# Substitutions in a minibinder against a Sphingobacteriaceae viral A-type inclusion protein

The target was the viral A-type inclusion protein from Sphingobacteriaceae.

Target sequence: MKKTALLALLAGILYSCSGNSSQETGADTAQTQDEAKQLFSRVIAVHDEVMTYERMILENRAKLDSIAKLDLPSPVKDSAILLSKNLTVAENAMSDWMHKFEPDYSAKSKGEAIKYLTAEESKIKKVDTLTKNAIRASWEFYTKYKK

Starting binder sequence: SKLEMILKTIEITLKIMSIYEDNGVPIERAFSIALHNAQRYYPDLSEEEFKKIFEISKELFYLLN

Predicted starting complex, target first:
């Protein structure tokens, strides 16, 4: 029983993976596929850039937590808490985007794929801006109060 | 079952690796998106456990291609 189910799963995996080398259909189709591929690559490039900031988010949150323990006025501690929250919001925005992004656009028409990937590029660029702003603000604050 | 989770997660990961390759993106860069896609089906799948599955998927992908 388990052997037969396992063989069926492996056969399905093999069939899935061996599928796709087709690239030539027509000039219009090729141009549309090239546009979708360019959009996909740009979306992944922005995603990968934002991923390089995740270590900074963790480090800056730890630094802000350290400031919150110092004997400083309440408004300064409140600012550290807010900046730490903004770093968490940025981190959650990336995680949420990754959780919802559908990298397999093969079932969409070419026009629908371009529309989808264009919208996703806009979303991930906003995550990039949000992340960069949160990191910059927390770093500027930290350098003022660092110990 | 655990076997079903592992096999489904490999299936998801190989599909995403195929899409990455079709679009000229190295499959090694698929880790985070593949993890989050698998977590739709298995929300308790940890990153640490997925690392093992991802490495198995990479080896299988290279064997098949």
């Amino acid at each position: 029983m388990k052997k037969t189910a396992l063989l069926a799963l492996l056969a399905g995996i093999l069939y899935s993976c061996s599928g796709n080398s087709s690239q030539e259909t027509g000039a219009d189709t090729a141009q549309t596929q090239d546009e979708a591929k360019q959009l996909f690559s740009r979306v992944i490039a922005v995603h990968d850039e934002v991923m390089t900031y995740e270590r900074m988010i963790l480090e800056n949150r730890a630094k802000l937590d350290s400031i919150a323990k110092l004997d400083l006025p309440s408004p300064v501690k409140d600012s550290a808490i807010l900046l730490s929250k903004n770093l968490t919001v940025a981190e959650n925005a990336m995680s949420d985007w990754m959780h919802k992004f559908e990298p397999d656009y093969s079932a969409k028409s070419k026009g629908e794929a371009i529309k989808y990937l264009t919208a996703e590029e806009s979303k991930i660029k906003k995550v990039d801006t949000l992340t960069k702003n949160a990191i910059r603000a927390s770093w500027e604050f930290y350098t003022k109060y660092k110990k | 079952s655990k076997l079903e989770m592992i096999l489904k997660t490999i299936e998801i990961t190989l599909k995403i690796m195929s899409i990455y390759e079709d679009n000229g993106v190295p499959i090694e860069r698929a880790f985070s998106i593949a993890l989050h896609n698998a977590q739709r089906y298995y929300p308790d799948l940890s990153e640490e456990e997925f690392k093992k599955i991802f490495e198995i998927s990479k080896e299988l992908f290279y064997l098949l291609n």

All structures and binding effects were model predictions, and experiments might show otherwise.

## Contacts along the two binder helices

Trial 1 introduced I10F, L14F and I33S into the binder. Only I33 had made steady contact, with target H47, F101 and P103. Predicted affinity declined sharply, and the starting design was kept. No reliable complex emerged, possibly because serine removed nonpolar packing.

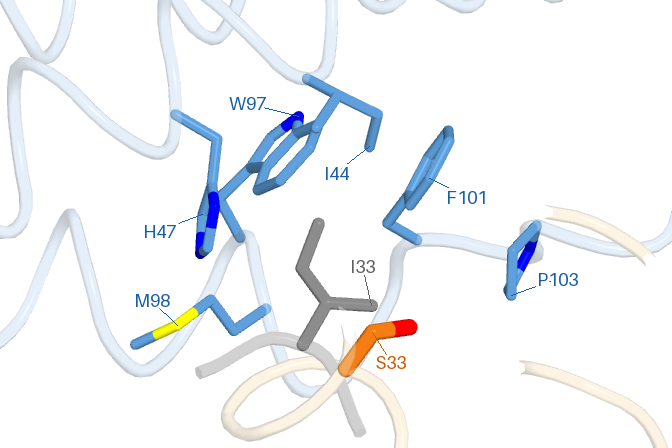
Binder I33S, with the old side chain gray, the new one orange and target residues including H47, F101 and P103 blue. Dashes in these pictures mark polar contacts in a single prediction; the text goes by what most predictions agree on, which may be fewer bonds.

Trial 2 combined Y20K, I33L and Q39M. Binder Y20 had rested on target F40 and I44, I33 on target H47, F101 and P103, and Q39 had grazed target H99. The takeaway was a severe deterioration in predicted binding, so the variant was dropped. Its placement was uncertain; charged lysine may have suited the nonpolar patch poorly.

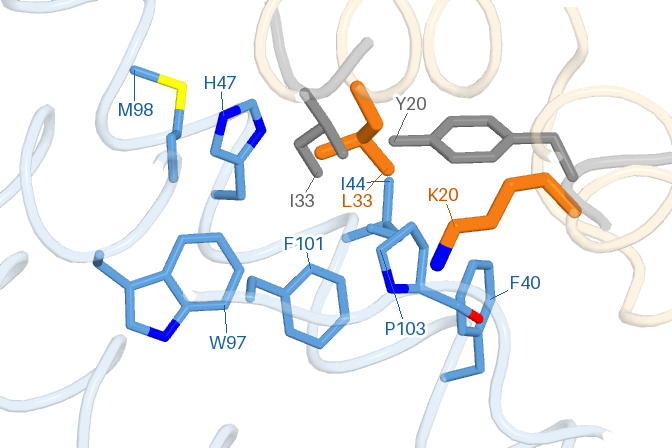
Binder I33L and Y20K, overlaid on the earlier pose, with target F40, I44 and F101.

Trial 3 made Y20F, I33F and H36F. Binder Y20 and I33 had the contacts above, while H36 lay against target S95, M98 and H99. Calculations indicated that the set favored complex formation, and it became the running best.

Binder F20 retained its partners, F33 reached target I44, H47, W97, M98 and F101, and F36 covered target M98 and H99. Elsewhere, binder V25 gained target S41, I16 left target P103, and N23 and R40 lost hydrogen bonds to target S41 and H99, respectively. Broader hydrophobic packing probably outweighed the losses, although no substitution was isolated.

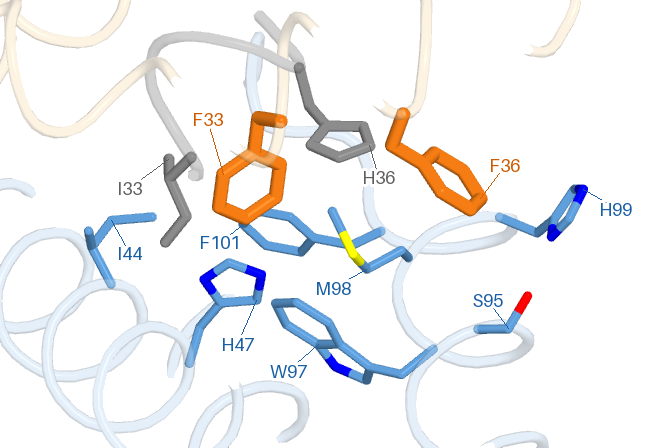
Binder I33F and H36F with target H47, W97, M98 and H99.

Trial 4 introduced I19E, G24T and F36W. Binder I19 had touched target F40, P103 and D104, F36 had covered target M98 and H99, and G24 had no steady partner. Much looser predicted binding followed, and the set was discarded. No dependable pose was found; glutamate may have been repelled by target D104.

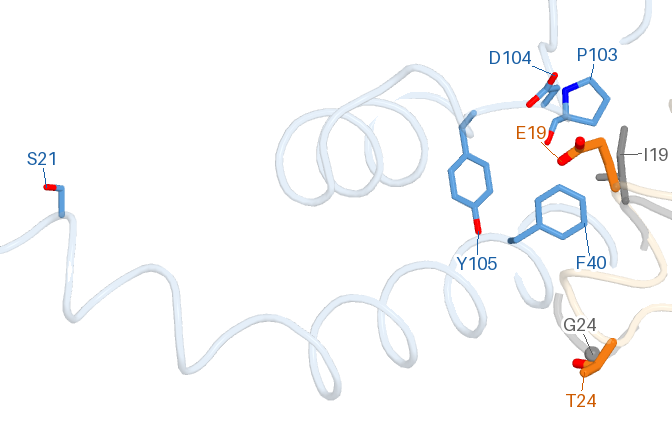
Binder I19E and G24T with target F40, P103 and D104.

Trial 5 combined F20Y, N23K, R40L and N65P. Binder F20 had contacted target F40 and I44, and N23 had touched target F40 and hydrogen-bonded to target Y105. Binder R40 had grazed target H99, while N65 lacked steady contact. The set was judged a heavy loss for predicted binding and dropped. The complex was unresolved, perhaps partly because lysine could not reproduce asparagine's hydrogen bond.

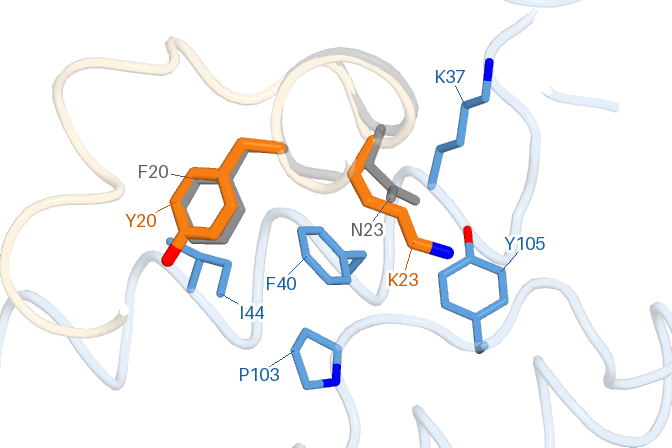
Binder N23K and F20Y, overlaid on the earlier pose, with target F40, I44 and Y105.

Trial 6 made K2R, T13I, I16L and D22N. Of these binder residues, only D22 had a steady contact, a backbone hydrogen bond to target K37. Predicted affinity improved, and all four substitutions entered the running best. The pose shifted, N22 kept the bond and L16 met target P103, while R2 and I13 had no steady partners. The added packing or the removal of a negative charge may have helped.

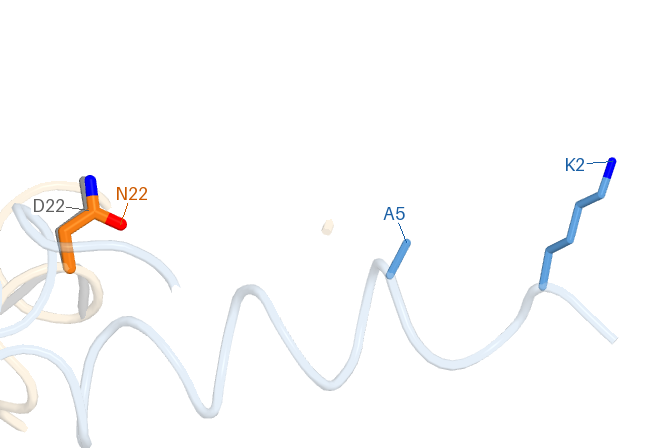
Binder D22N with target K2 and A5.

## The aromatic contacts and their polar neighbors

Trial 7 introduced R29T, F33N and F36S. Binder R29 had formed a salt bridge with target D48, F33 had occupied the hydrophobic patch around target W97, and F36 had covered target S95, M98 and H99. In short, predicted binding deteriorated greatly, and the running best stood. No credible pose remained, plausibly because small polar residues sacrificed both charge pairing and ring packing.

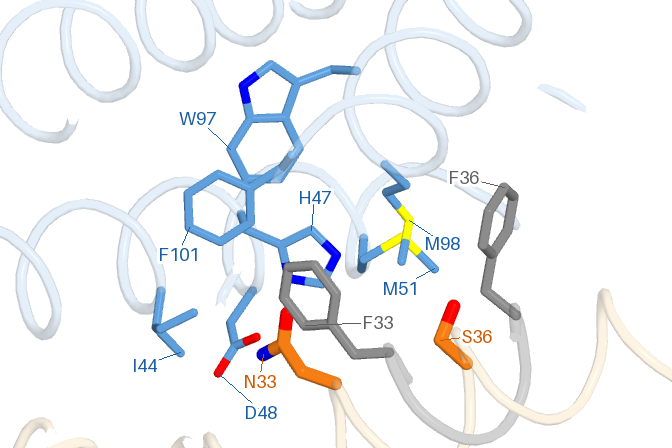
Binder F33N and F36S, overlaid on the earlier pose, with target H47, W97 and M98.

Trial 8 combined F20M, N23H and F33Y, at binder positions that had engaged target I44, Y105 and W97, respectively, among others. Calculations indicated that this strongly disfavored complex formation, and it was not retained. The binder could not be placed reliably. Burying a tyrosine hydroxyl was one possible cost.

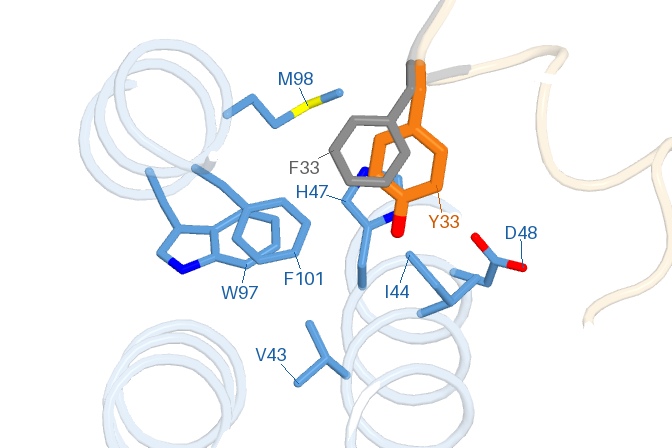
Binder F33Y, overlaid on the earlier pose, with target I44, H47 and W97.

Trial 9 made K8E, I19V and R40K. Binder K8 had no steady partner, I19 had touched target F40, P103 and D104, and R40 had leaned on target H99. With these substitutions, predicted binding stayed about level, so the running best was unchanged. Binder V19 kept the same partners, K40 only brushed target H99, and E8 made no lasting contact. Valine apparently preserved enough branched, nonpolar surface.

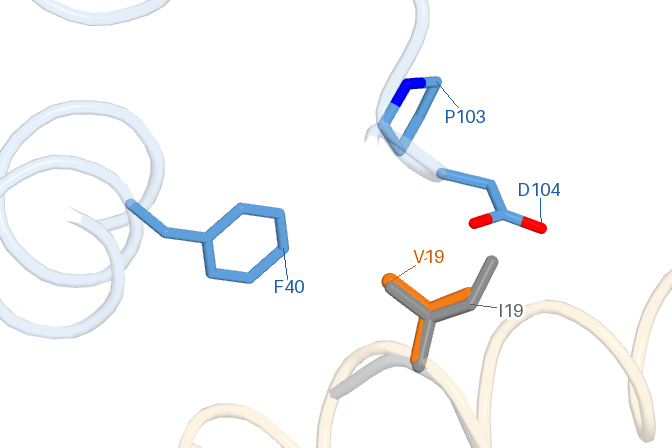
Binder I19V with target F40, P103 and D104, the old binder overlaid on the new pose.

Trial 10 introduced I19Y, S32V and F36Y. Binder I19 had sat by target F40 and P103, S32 had skimmed target H47, D48, M51 and M98, and F36 had covered target S95, M98 and H99. The set counted as a major loss for predicted binding and was rejected. No trustworthy pose emerged; tyrosine may have been too bulky where isoleucine and valine had fitted.

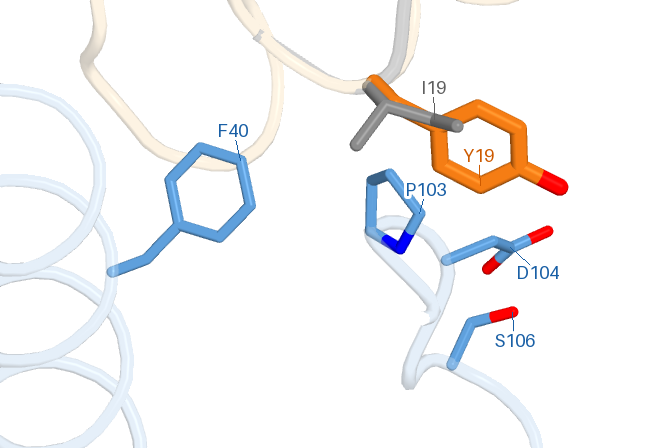
Binder I19Y, overlaid on the earlier pose, with target F40, P103 and D104.

Trial 11 combined F20Y, L35F and F36H. Binder F20 had contacted target F40 and I44, F36 had covered target S95, M98 and H99, and L35 lacked steady contact. This variant's predicted affinity fell steeply, and it was set aside. Binder Y20 kept both partners and F35 gained none, but H36 held only target M98. Reduced packing may have contributed, although the contacts did not explain the size of the decline.

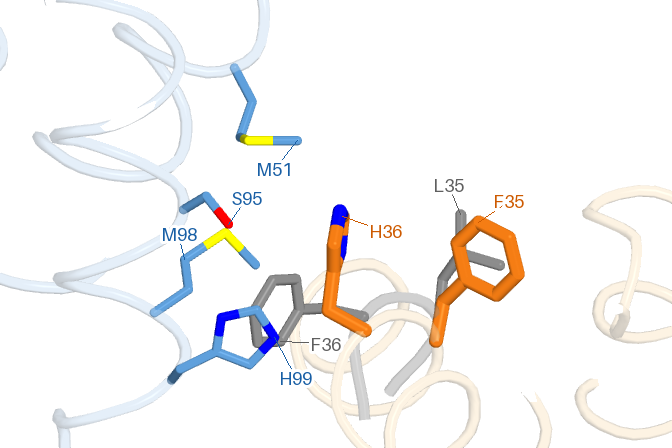
Binder F36H and L35F with target S95, M98 and H99.

## The surface around target F40, P103 and Y105

Trial 12 made L16R, N23F and F36L. Binder L16 had touched target P103, N23 had hydrogen-bonded to target Y105, and F36 had lain over target M98 and its neighbors. The upshot was far poorer predicted binding, leaving the running best in place. The pose was indeterminate. Phenylalanine's inability to form a side-chain hydrogen bond, or a charge beside the proline, could have mattered.

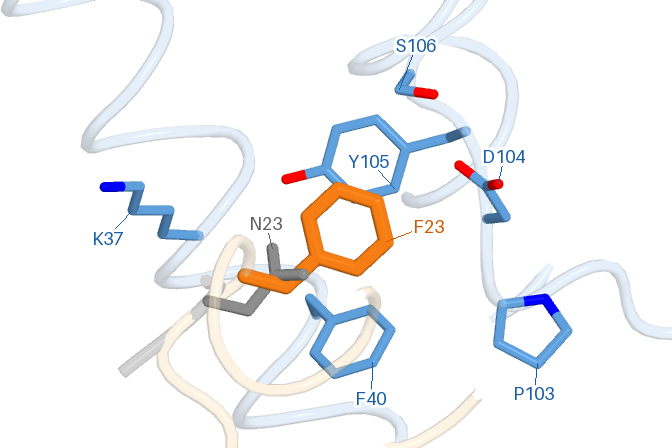
Binder N23F, overlaid on the earlier pose, with target F40, P103 and Y105.

Trial 13 introduced I19F, F20H, N22S and F36L. Binder I19 and F20 had shared target F40, N22 had bonded to target K37, and F36 had covered target S95, M98 and H99. By calculation, the set strongly disfavored complex formation and was discarded. No reliable arrangement was found; crowding at position 19 and added polarity at 20 were plausible causes.

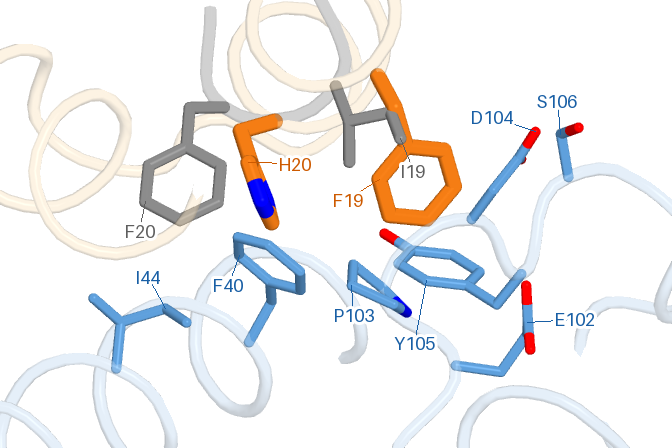
Binder I19F and F20H, overlaid on the earlier pose, with target F40, I44 and P103.

## The patch around target H47, W97 and F101

Trial 14 combined N23P, R29K and F33S. Binder N23 had bonded to target Y105, R29 had paired with target D48, and F33 had contacted target I44, H47, W97, M98 and F101. These changes gave much looser predicted binding and were dropped. Placement was uncertain. Serine probably left the patch uncovered, and proline may have distorted the first helix.

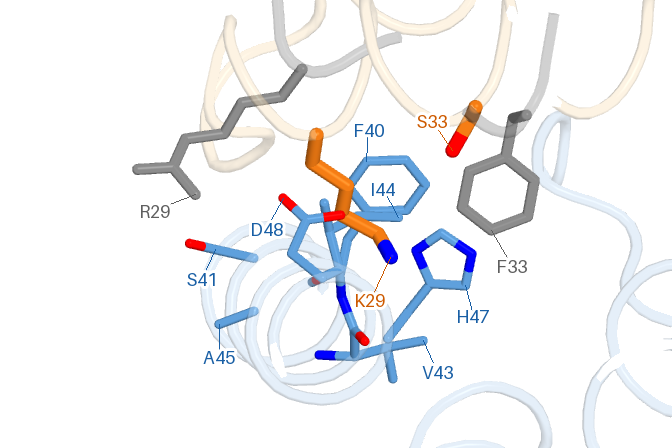
Binder F33S and R29K, overlaid on the earlier pose, with target I44, H47 and D48.

Trial 15 restored starting residues through L16I, F33I and F36H. Binder L16 had touched target P103, while F33 and F36 had spanned the surface around target W97 and M98. The set was judged a loss for predicted binding and was not kept. Binder I16 only grazed target P103, I33 reached just target F101 and P103, and H36 held only target M98. Binder R40 regained its hydrogen bond to the target H99 backbone, apparently too little to offset the thinner packing.

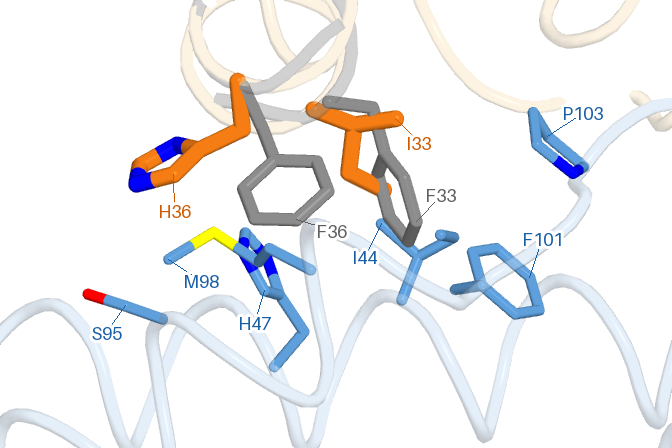
Binder F33I and F36H with target M98, F101 and P103, the old binder overlaid on the new pose.

Trial 16 made R2K, N22D, V25I and F33I. Binder R2 had no steady partner, N22 had bonded to target K37, V25 had touched target F40 and S41, and F33 had filled the patch. Predicted affinity declined sharply, and the running best stood. No dependable pose emerged. Since isoleucine at 33 had allowed one before, the other substitutions probably contributed.

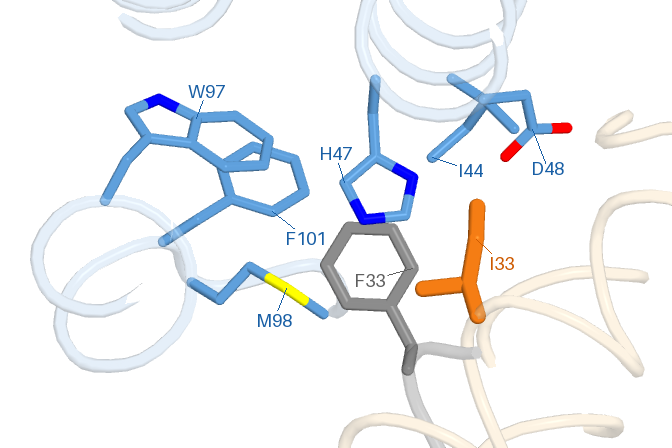
Binder F33I, overlaid on the earlier pose, with target H47, W97 and F101.

Trial 17 introduced N22L, N23H and F33S, at binder positions that had engaged target K37, Y105 and the W97 patch, respectively. The takeaway was much weaker predicted binding, and the set was rejected. The complex was unresolved, consistent with lost ring packing and disturbed polar contacts.

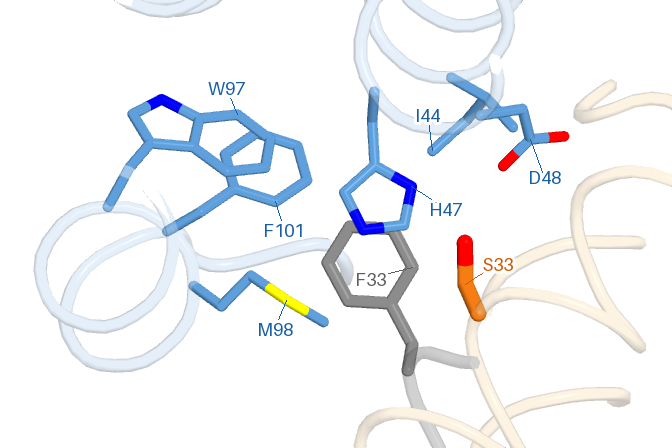
Binder F33S, overlaid on the earlier pose, with target I44, W97 and M98.

## The whole interface

The overall best design came from trial 6 and carried K2R, T13I, I16L, Y20F, D22N, I33F and H36F.

Final binder sequence: SRLEMILKTIEIILKLMSIFENNGVPIERAFSFALFNAQRYYPDLSEEEFKKIFEISKELFYLLN

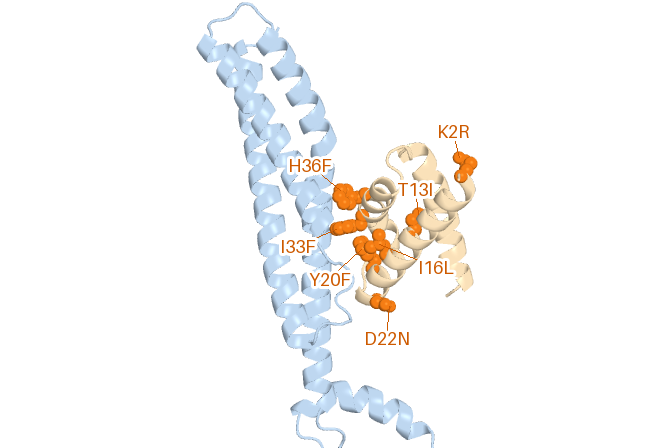
The final complex, with the target pale blue, the binder pale orange and side chains that differ from the start as orange spheres.

The predictions favored phenylalanine at binder position 33 against target I44, H47, W97, M98 and F101, at 36 against target S95, M98 and H99, and at 20 against target F40 and I44. Beside target P103, they favored leucine at 16 and a compact branched residue, isoleucine or valine, at 19. Polar support came from binder N22, N23 and R29, paired with target K37, Y105 and D48, respectively.

The predictions argued against smaller or more polar replacements for the phenylalanines, charge or aromatic bulk at 19, and replacement of binder N23. Because substitutions always came in groups, each positional preference remained an inference.